A nanobody against the InsH N-terminal domain

The surface that this nanobody covered on its target, a bacterial transposase InsH N-terminal domain-containing protein, was mostly helical, with leucines and isoleucines lying among charged side chains. All structures and binding effects here were computed rather than measured, and may be mistaken.

Target: MVFGGKLNRQNRWVILAELIPWDKVEEKYAALFVTNNGRPALPVRVALGALIIKEKSKLPDEELVEYIRESPYLQYFLGYEGYKDELPFDPSMMVHFRKRLSGNILKEINALIIEKNKADDEGRELCT

Starting nanobody: EVQLVESGGGLVQAGGSLRLSCVASGIDSRLVYVAWYRQPPGNERDWVATIARRKTYYADSVKGRFTVSRDNAKNTLYLQMNSLEPEDTATYYCWDFIFDIWGQGTLVTVSS

This is the structural model for those sequences.
């Protein structure tokens, strides 16, 4: 049970995390996160989730990483299985995330959310 | 782009019922993760209800009296409000969390 099952299921970040097709997202963008200095590369969900949190919170990069450190809900959104009282990454990494994930990436994520939920609705019909 | 337009507000007596509508427009519009908020006169916006795909959530103050629903064919979100109380008087807004857009609001006044 992630986070010991204590997260409020009504929390907006928990809900949003369940709407995003993370496996399709990781398949689509995995090649962008092969690191030159090797090890370890951050998961796609961490980098992309940080960009989504940035867009919705409007926080400066340094405040963003502190916000994530303080919030088990944001850590759940990034794919953590339990709370860690530490920065998710150095704030300077946000510059690298923006460079690797093009300026339209958030629109692409929104489109994938819509596609997934359209397919799930049609799954009542498409289970044929 | 995506736009939200609320309608159905008005004056209703306490104990009465009212149904609000929120129509989404735009080529890529789809009501996947949407909510109703309300702003009582002189106060901040309060969360009322959420629908995310097939799940619904309600604030304790409206649970059992309000029902949120969605018609995907019409891209419309509904809020059915029953057993209205004067404290339900507010401007009601719909909000799409995916696109981060708000509607203009529709006023509901509940008279005693």

Numbering is sequential along each chain, without antibody conventions. Each trial mutated the parent sequence, the best nanobody up to that point, and was compared with it. Only an improvement replaced the parent.

Trial 1 changed Y to H at position 57 and F to T at position 99, and ranked worse. Y57 in CDR2 had rested against target Q10 and I15, and F99 in CDR3 against target N110 and I114. Smaller, polar replacements may have covered these less well; no reliable pose emerged.

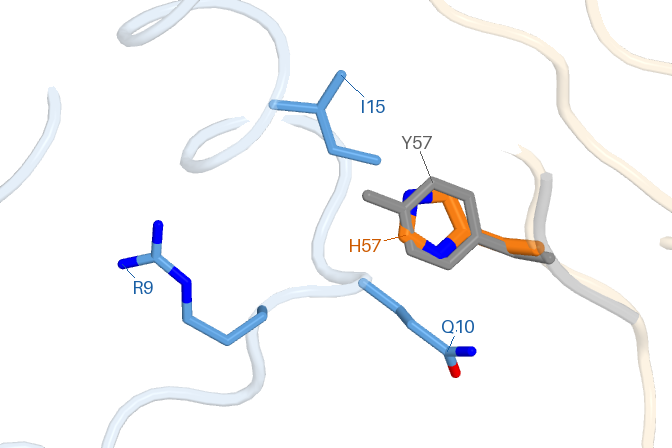
Y to H at position 57 near target Q10 and I15, with the old side chain gray, the new orange and target residues blue. Each close-up shows one of several predicted models, with close polar atoms joined by dashes; the description keeps to bonds found in a majority of the models.

Trial 2 changed R to D at position 30, A to F at 52, R to L at 53 and F to Q at 97. It was expected to be a much weaker binder. R53 had formed a salt bridge with target D120, and F97 had lain against target R12, L16 and K56. With the new pose uncertain, no single cause stood out.

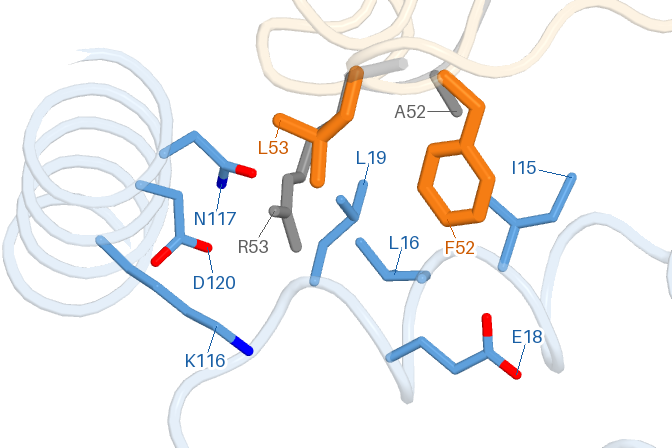
R to L at position 53 and A to F at 52, overlaid on the parent pose near target I15, L19 and D120.

Trial 3, D to R at position 28 with Y to L at 33, ranked far worse. Both lay in CDR1, where D28 only grazed the target but Y33 pressed against target R12, I15 and L19. Losing the ring was a plausible cause, though the variant could not be placed reliably.

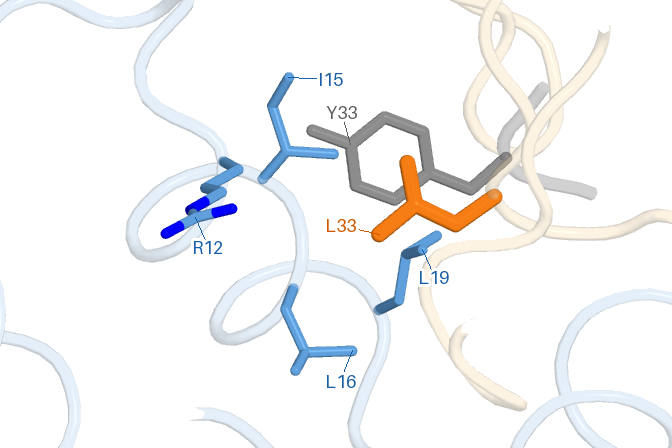
Y to L at position 33 beside target R12, I15 and L19.

Trial 4 paired K to I at position 55 with F to D at 97 and was less likely to bind, by the model. It removed a positive charge near target R9 but also the ring against target L16. No dependable pose showed which mattered.

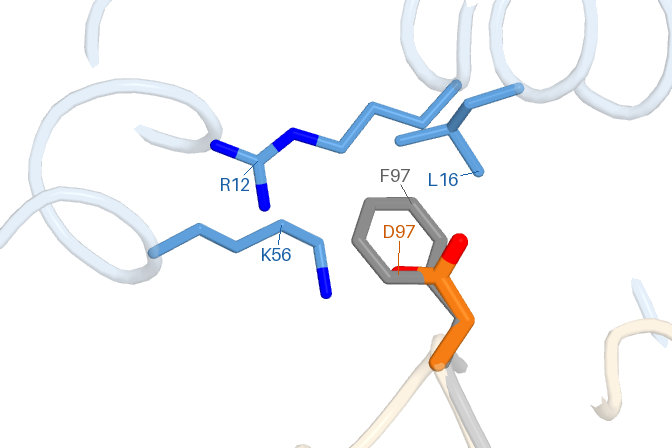
F to D at position 97, overlaid on the parent pose near target R12, L16 and K56.

Trial 5 changed R to M at position 30, R to W at 54, I to G at 98 and F to I at 99, and ranked far worse. I98 and F99 had together covered target N110, I113 and I114. Trimming them may have cost packing, but the pose was unresolved.

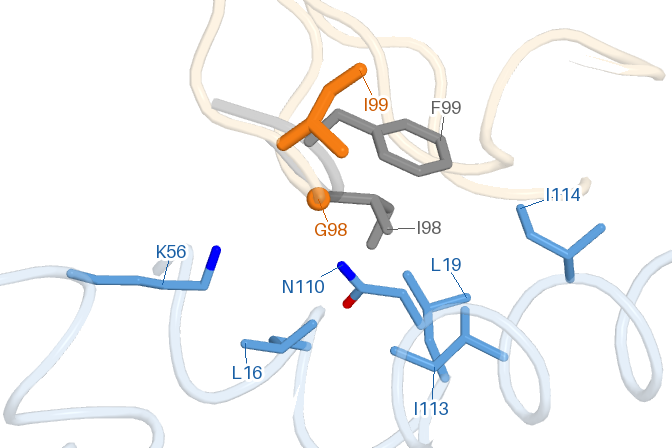
I to G at position 98 and F to I at 99, overlaid on the parent pose near target N110, I113 and I114.

Trial 6, Y to F at position 33, was expected to be a stronger binder and became the parent sequence. The ring kept target R12, I15 and L19 and added L16, which the binder's F97 let go. Dropping the hydroxyl probably suited this largely hydrophobic patch.

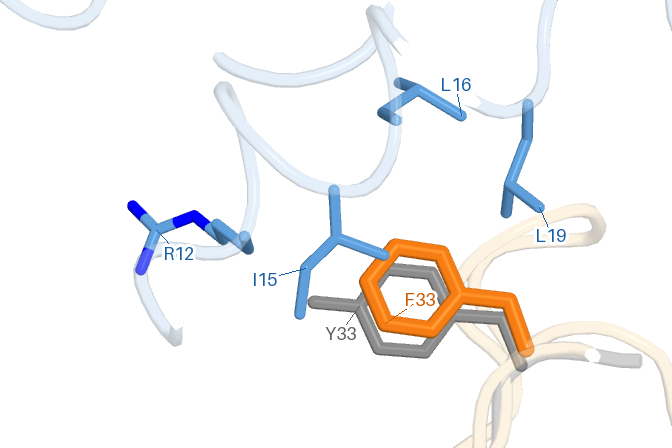
Y to F at position 33 among target R12, I15, L16 and L19.

Trial 7 changed R to K at positions 30 and 53, Y to H at 57 and D to Q at 100. It was much less likely to bind, by the model, and had no clear pose. In the parent, R30, R53 and D100 had formed salt bridges with target D121, D120 and K56, respectively. Lysine retained the charge, whereas glutamine could not.

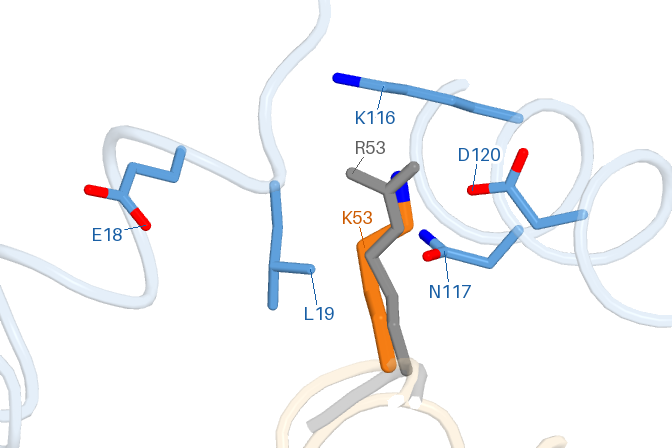
R to K at position 53, overlaid on the parent pose near target L19, N117 and D120.

Trial 8, V to W at position 32, ranked far worse. Valine had fitted against target L19, I114 and N117. Tryptophan traded L19 for I113, and the binder's R30 and R54 lost their bonds to target D121 and D120. The bulky ring probably displaced its neighbors.

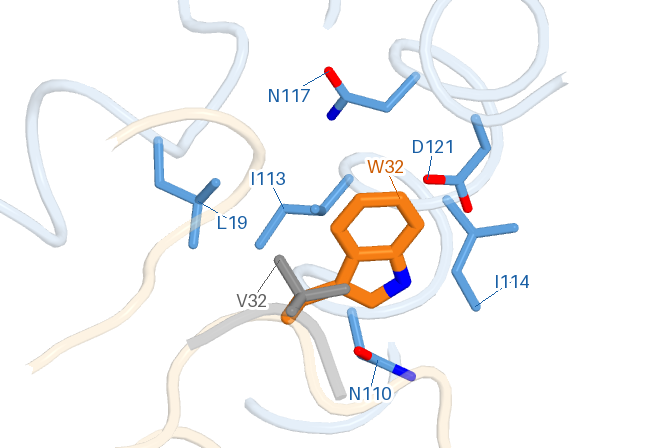
V to W at position 32 near target L19, I113, I114 and N117.

Trial 9 changed R to V at position 30, T to S at 50, R to Y at 54 and I to T at 98. It was expected to be a far weaker binder. The pose shifted, position 30 lost steady contact, and T98 missed target I113. Y54 lay against target R124 in place of a hydrogen bond to the D120 backbone. Any of these could have contributed.

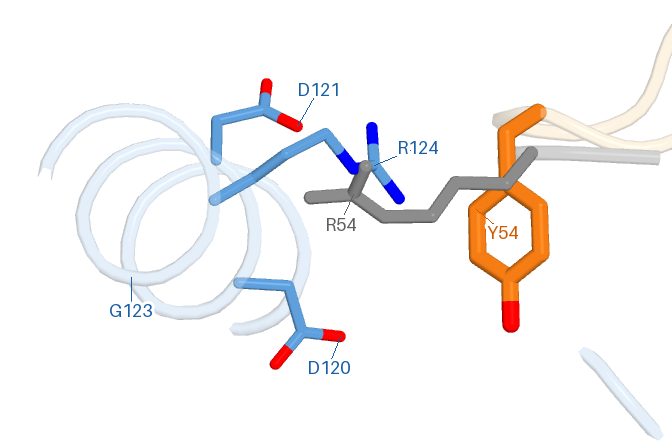
R to Y at position 54 near target D120 and R124.

Trial 10, F to W at position 33 with Y to S at 58, ranked far worse and gave no trustworthy pose. Y58 had only brushed target Q10, so a larger ring crowding target I15, L16 and L19 was one possible explanation.

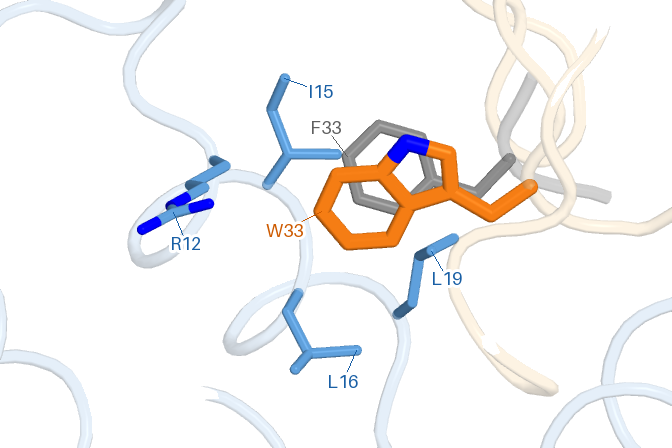
F to W at position 33 beside target I15, L16 and L19.

Trial 11, Y to R at position 57, was much less likely to bind, by the model. Arginine kept target Q10 but lost I15, and the binder's D100 lost its salt bridge to target K56. Tyrosine's ring probably made a better cover for I15 than a flexible, charged chain.

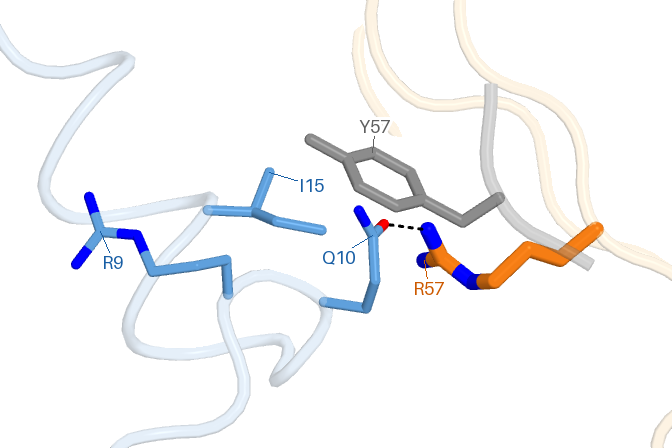
Y to R at position 57 near target R9, Q10 and I15.

Trial 12 changed F to Y at position 33, R to K at 54, Y to E at 57 and F to P at 99, and ranked far worse. It restored the hydroxyl at 33 and removed rings that had touched target I15 and I114. The pose was too uncertain to separate these effects.

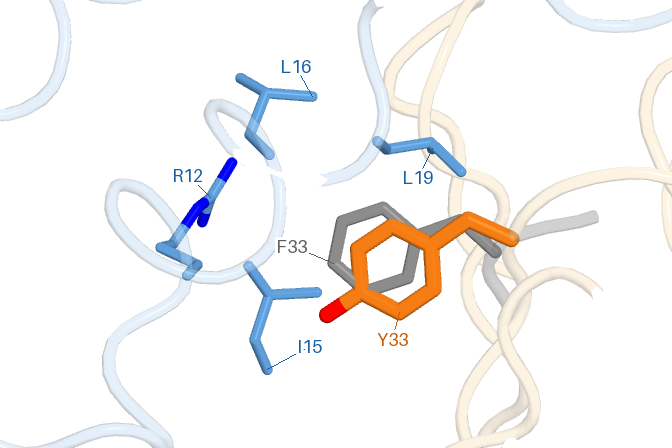
F to Y at position 33 beside target I15, L16 and L19.

Trial 13, D to G at position 28 with R to K at 30, ranked about the same and was not kept. K30 still touched target I114 but lost K118 and the salt bridge with D121, suggesting that this bridge was dispensable.

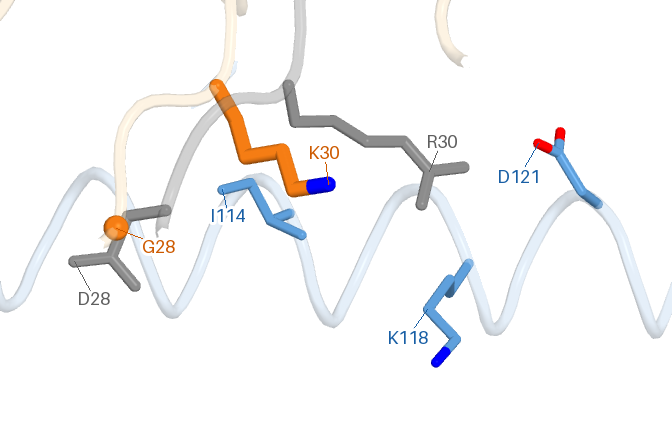
R to K at position 30 and D to G at 28 near target I114, K118 and D121.

Trial 14, F to I at position 33, was expected to be a much weaker binder. Isoleucine held target I15, L16 and L19 but lost R12, while the binder's V32 slipped off its former partners. Hydrophobicity alone seemed insufficient without the flat ring.

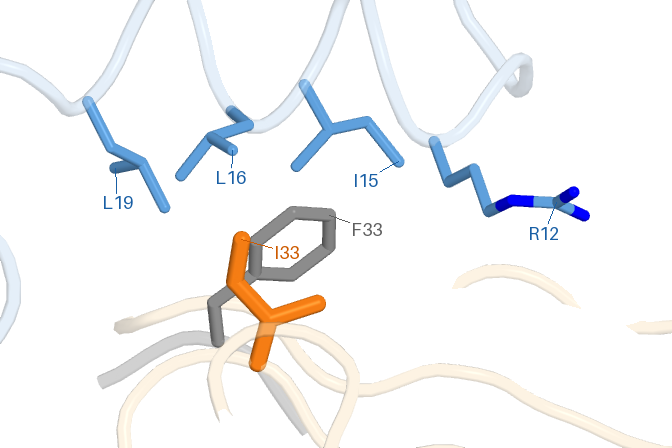
I in place of F at position 33 among target R12, I15, L16 and L19.

Trial 15, R to G at position 53 with D to E at 100, ranked better and became the parent sequence. Glycine gave up a hydrogen bond to target N117 and the bridge to D120, but removed a positive charge near K116. E100 stayed paired with target K56. The pose shifted, bringing the binder's W95 onto target R12 and leaving I98 and F99 against target L106. This reseating may have supplied the gain, though neither mutation was tested alone.

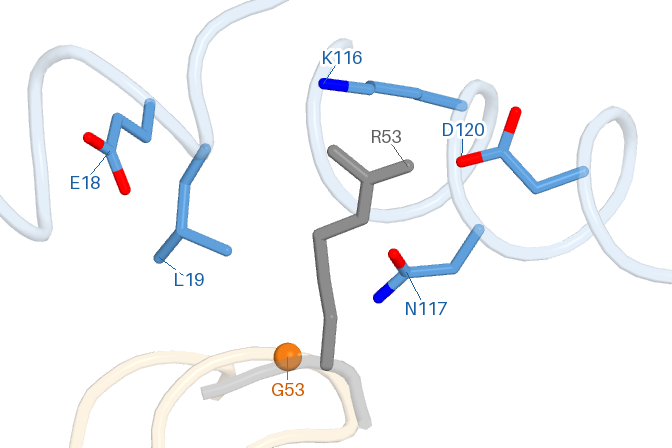
R to G at position 53 near target L19, K116, N117 and D120.

Trial 16, I to P at position 98, was far less likely to bind, by the model, and lacked a convincing pose. Isoleucine had nestled against target L16 and L106. Proline, shorter and without a backbone NH, may have spoiled both the packing and the shape of CDR3.

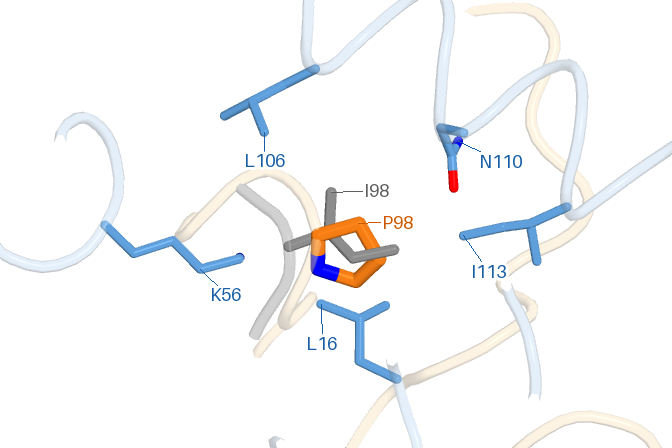
I to P at position 98 near target L16, K56 and L106.

Trial 17, F to W at position 33, ranked worse. Tryptophan touched the same target residues as phenylalanine, but the binder's Y57 lost target I15, and its W95 and F97 lost target R12. The extra bulk apparently came at their expense.

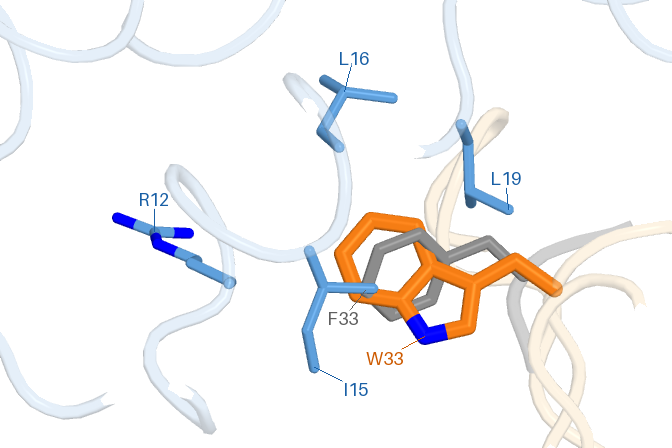
F to W at position 33 among target R12, I15, L16 and L19.

Trial 18, I to V at position 27 with F to Y at 99, was about as likely to bind, by the model, and was not kept. Y99 retained target L106, K107 and N110, so this more polar site seemed to tolerate a hydroxyl. V27 drifted out of contact, while the binder's D28 paired with target K107.

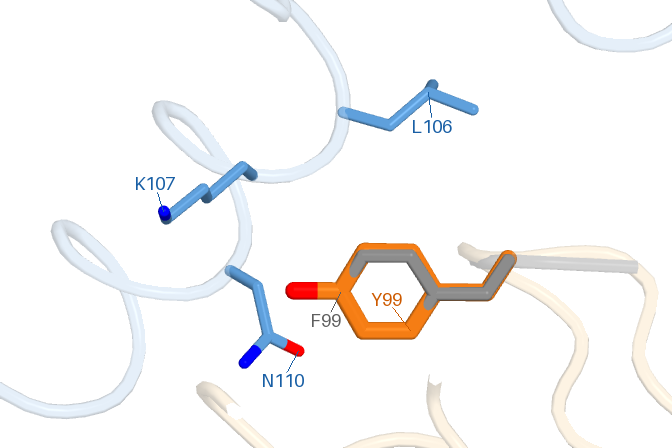
F to Y at position 99 beside target L106, K107 and N110.

Trial 19 changed I to E at position 27, W to S at 95, F to D at 97 and E to D at 100. It was expected to be a stronger binder and was kept. E27 formed a salt bridge with target K107, and D100 maintained the one with K56. Positions 95 and 97 lost their packing, but D97 retained a backbone hydrogen bond to target K56 and I98 added another. Extra negative charge may have suited this basic surface. Still, D97 had also appeared in the lower-ranked trial 4, and no mutation here could be credited alone.

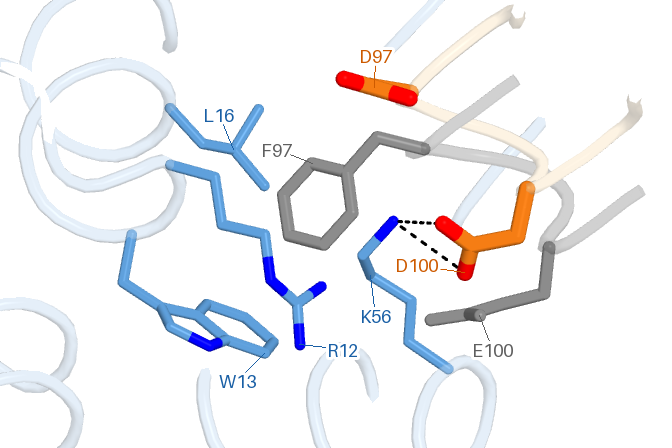
F to D at position 97 and E to D at 100 near target R12, L16 and K56.

That design was the overall best, ranking far better than the start, with a confidently predicted interface. It carried E27, F33, G53, S95 and D97, with position 100 back at D.

Final nanobody: EVQLVESGGGLVQAGGSLRLSCVASGEDSRLVFVAWYRQPPGNERDWVATIAGRKTYYADSVKGRFTVSRDNAKNTLYLQMNSLEPEDTATYYCSDDIFDIWGQGTLVTVSS

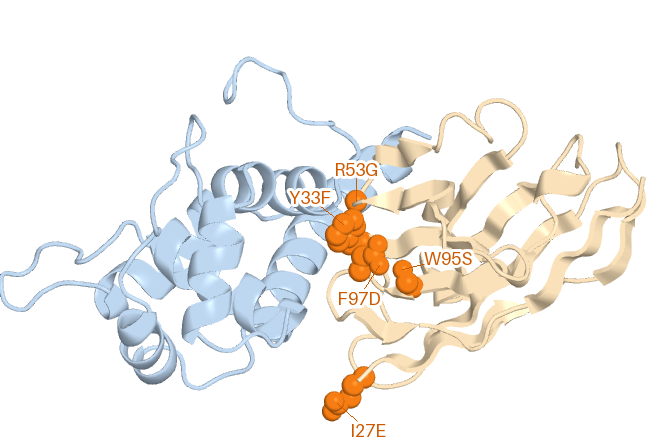
The final complex, with the target pale blue, the binder pale orange and side chains that differ from the start as orange spheres.

For this target, the predictions favored phenylalanine at binder position 33, over target R12, I15, L16 and L19. Around it they favored a compact V32 against target I113 and I114, Y57 on target I15, I98 on target L106, and F or Y at 99 along target K107 and N110. At the edges, the best design offered acidic side chains at 27 and 100 to target K107 and K56, backbone bonds from 97 and 98 to target K56, and R54 to target D120. Arginine at 53 and rings at 95 and 97 were dispensable in the combinations that were kept. The predictions argued against bulk at 32, a larger, hydroxylated or nonaromatic side chain at 33, arginine at 57 and proline at 98.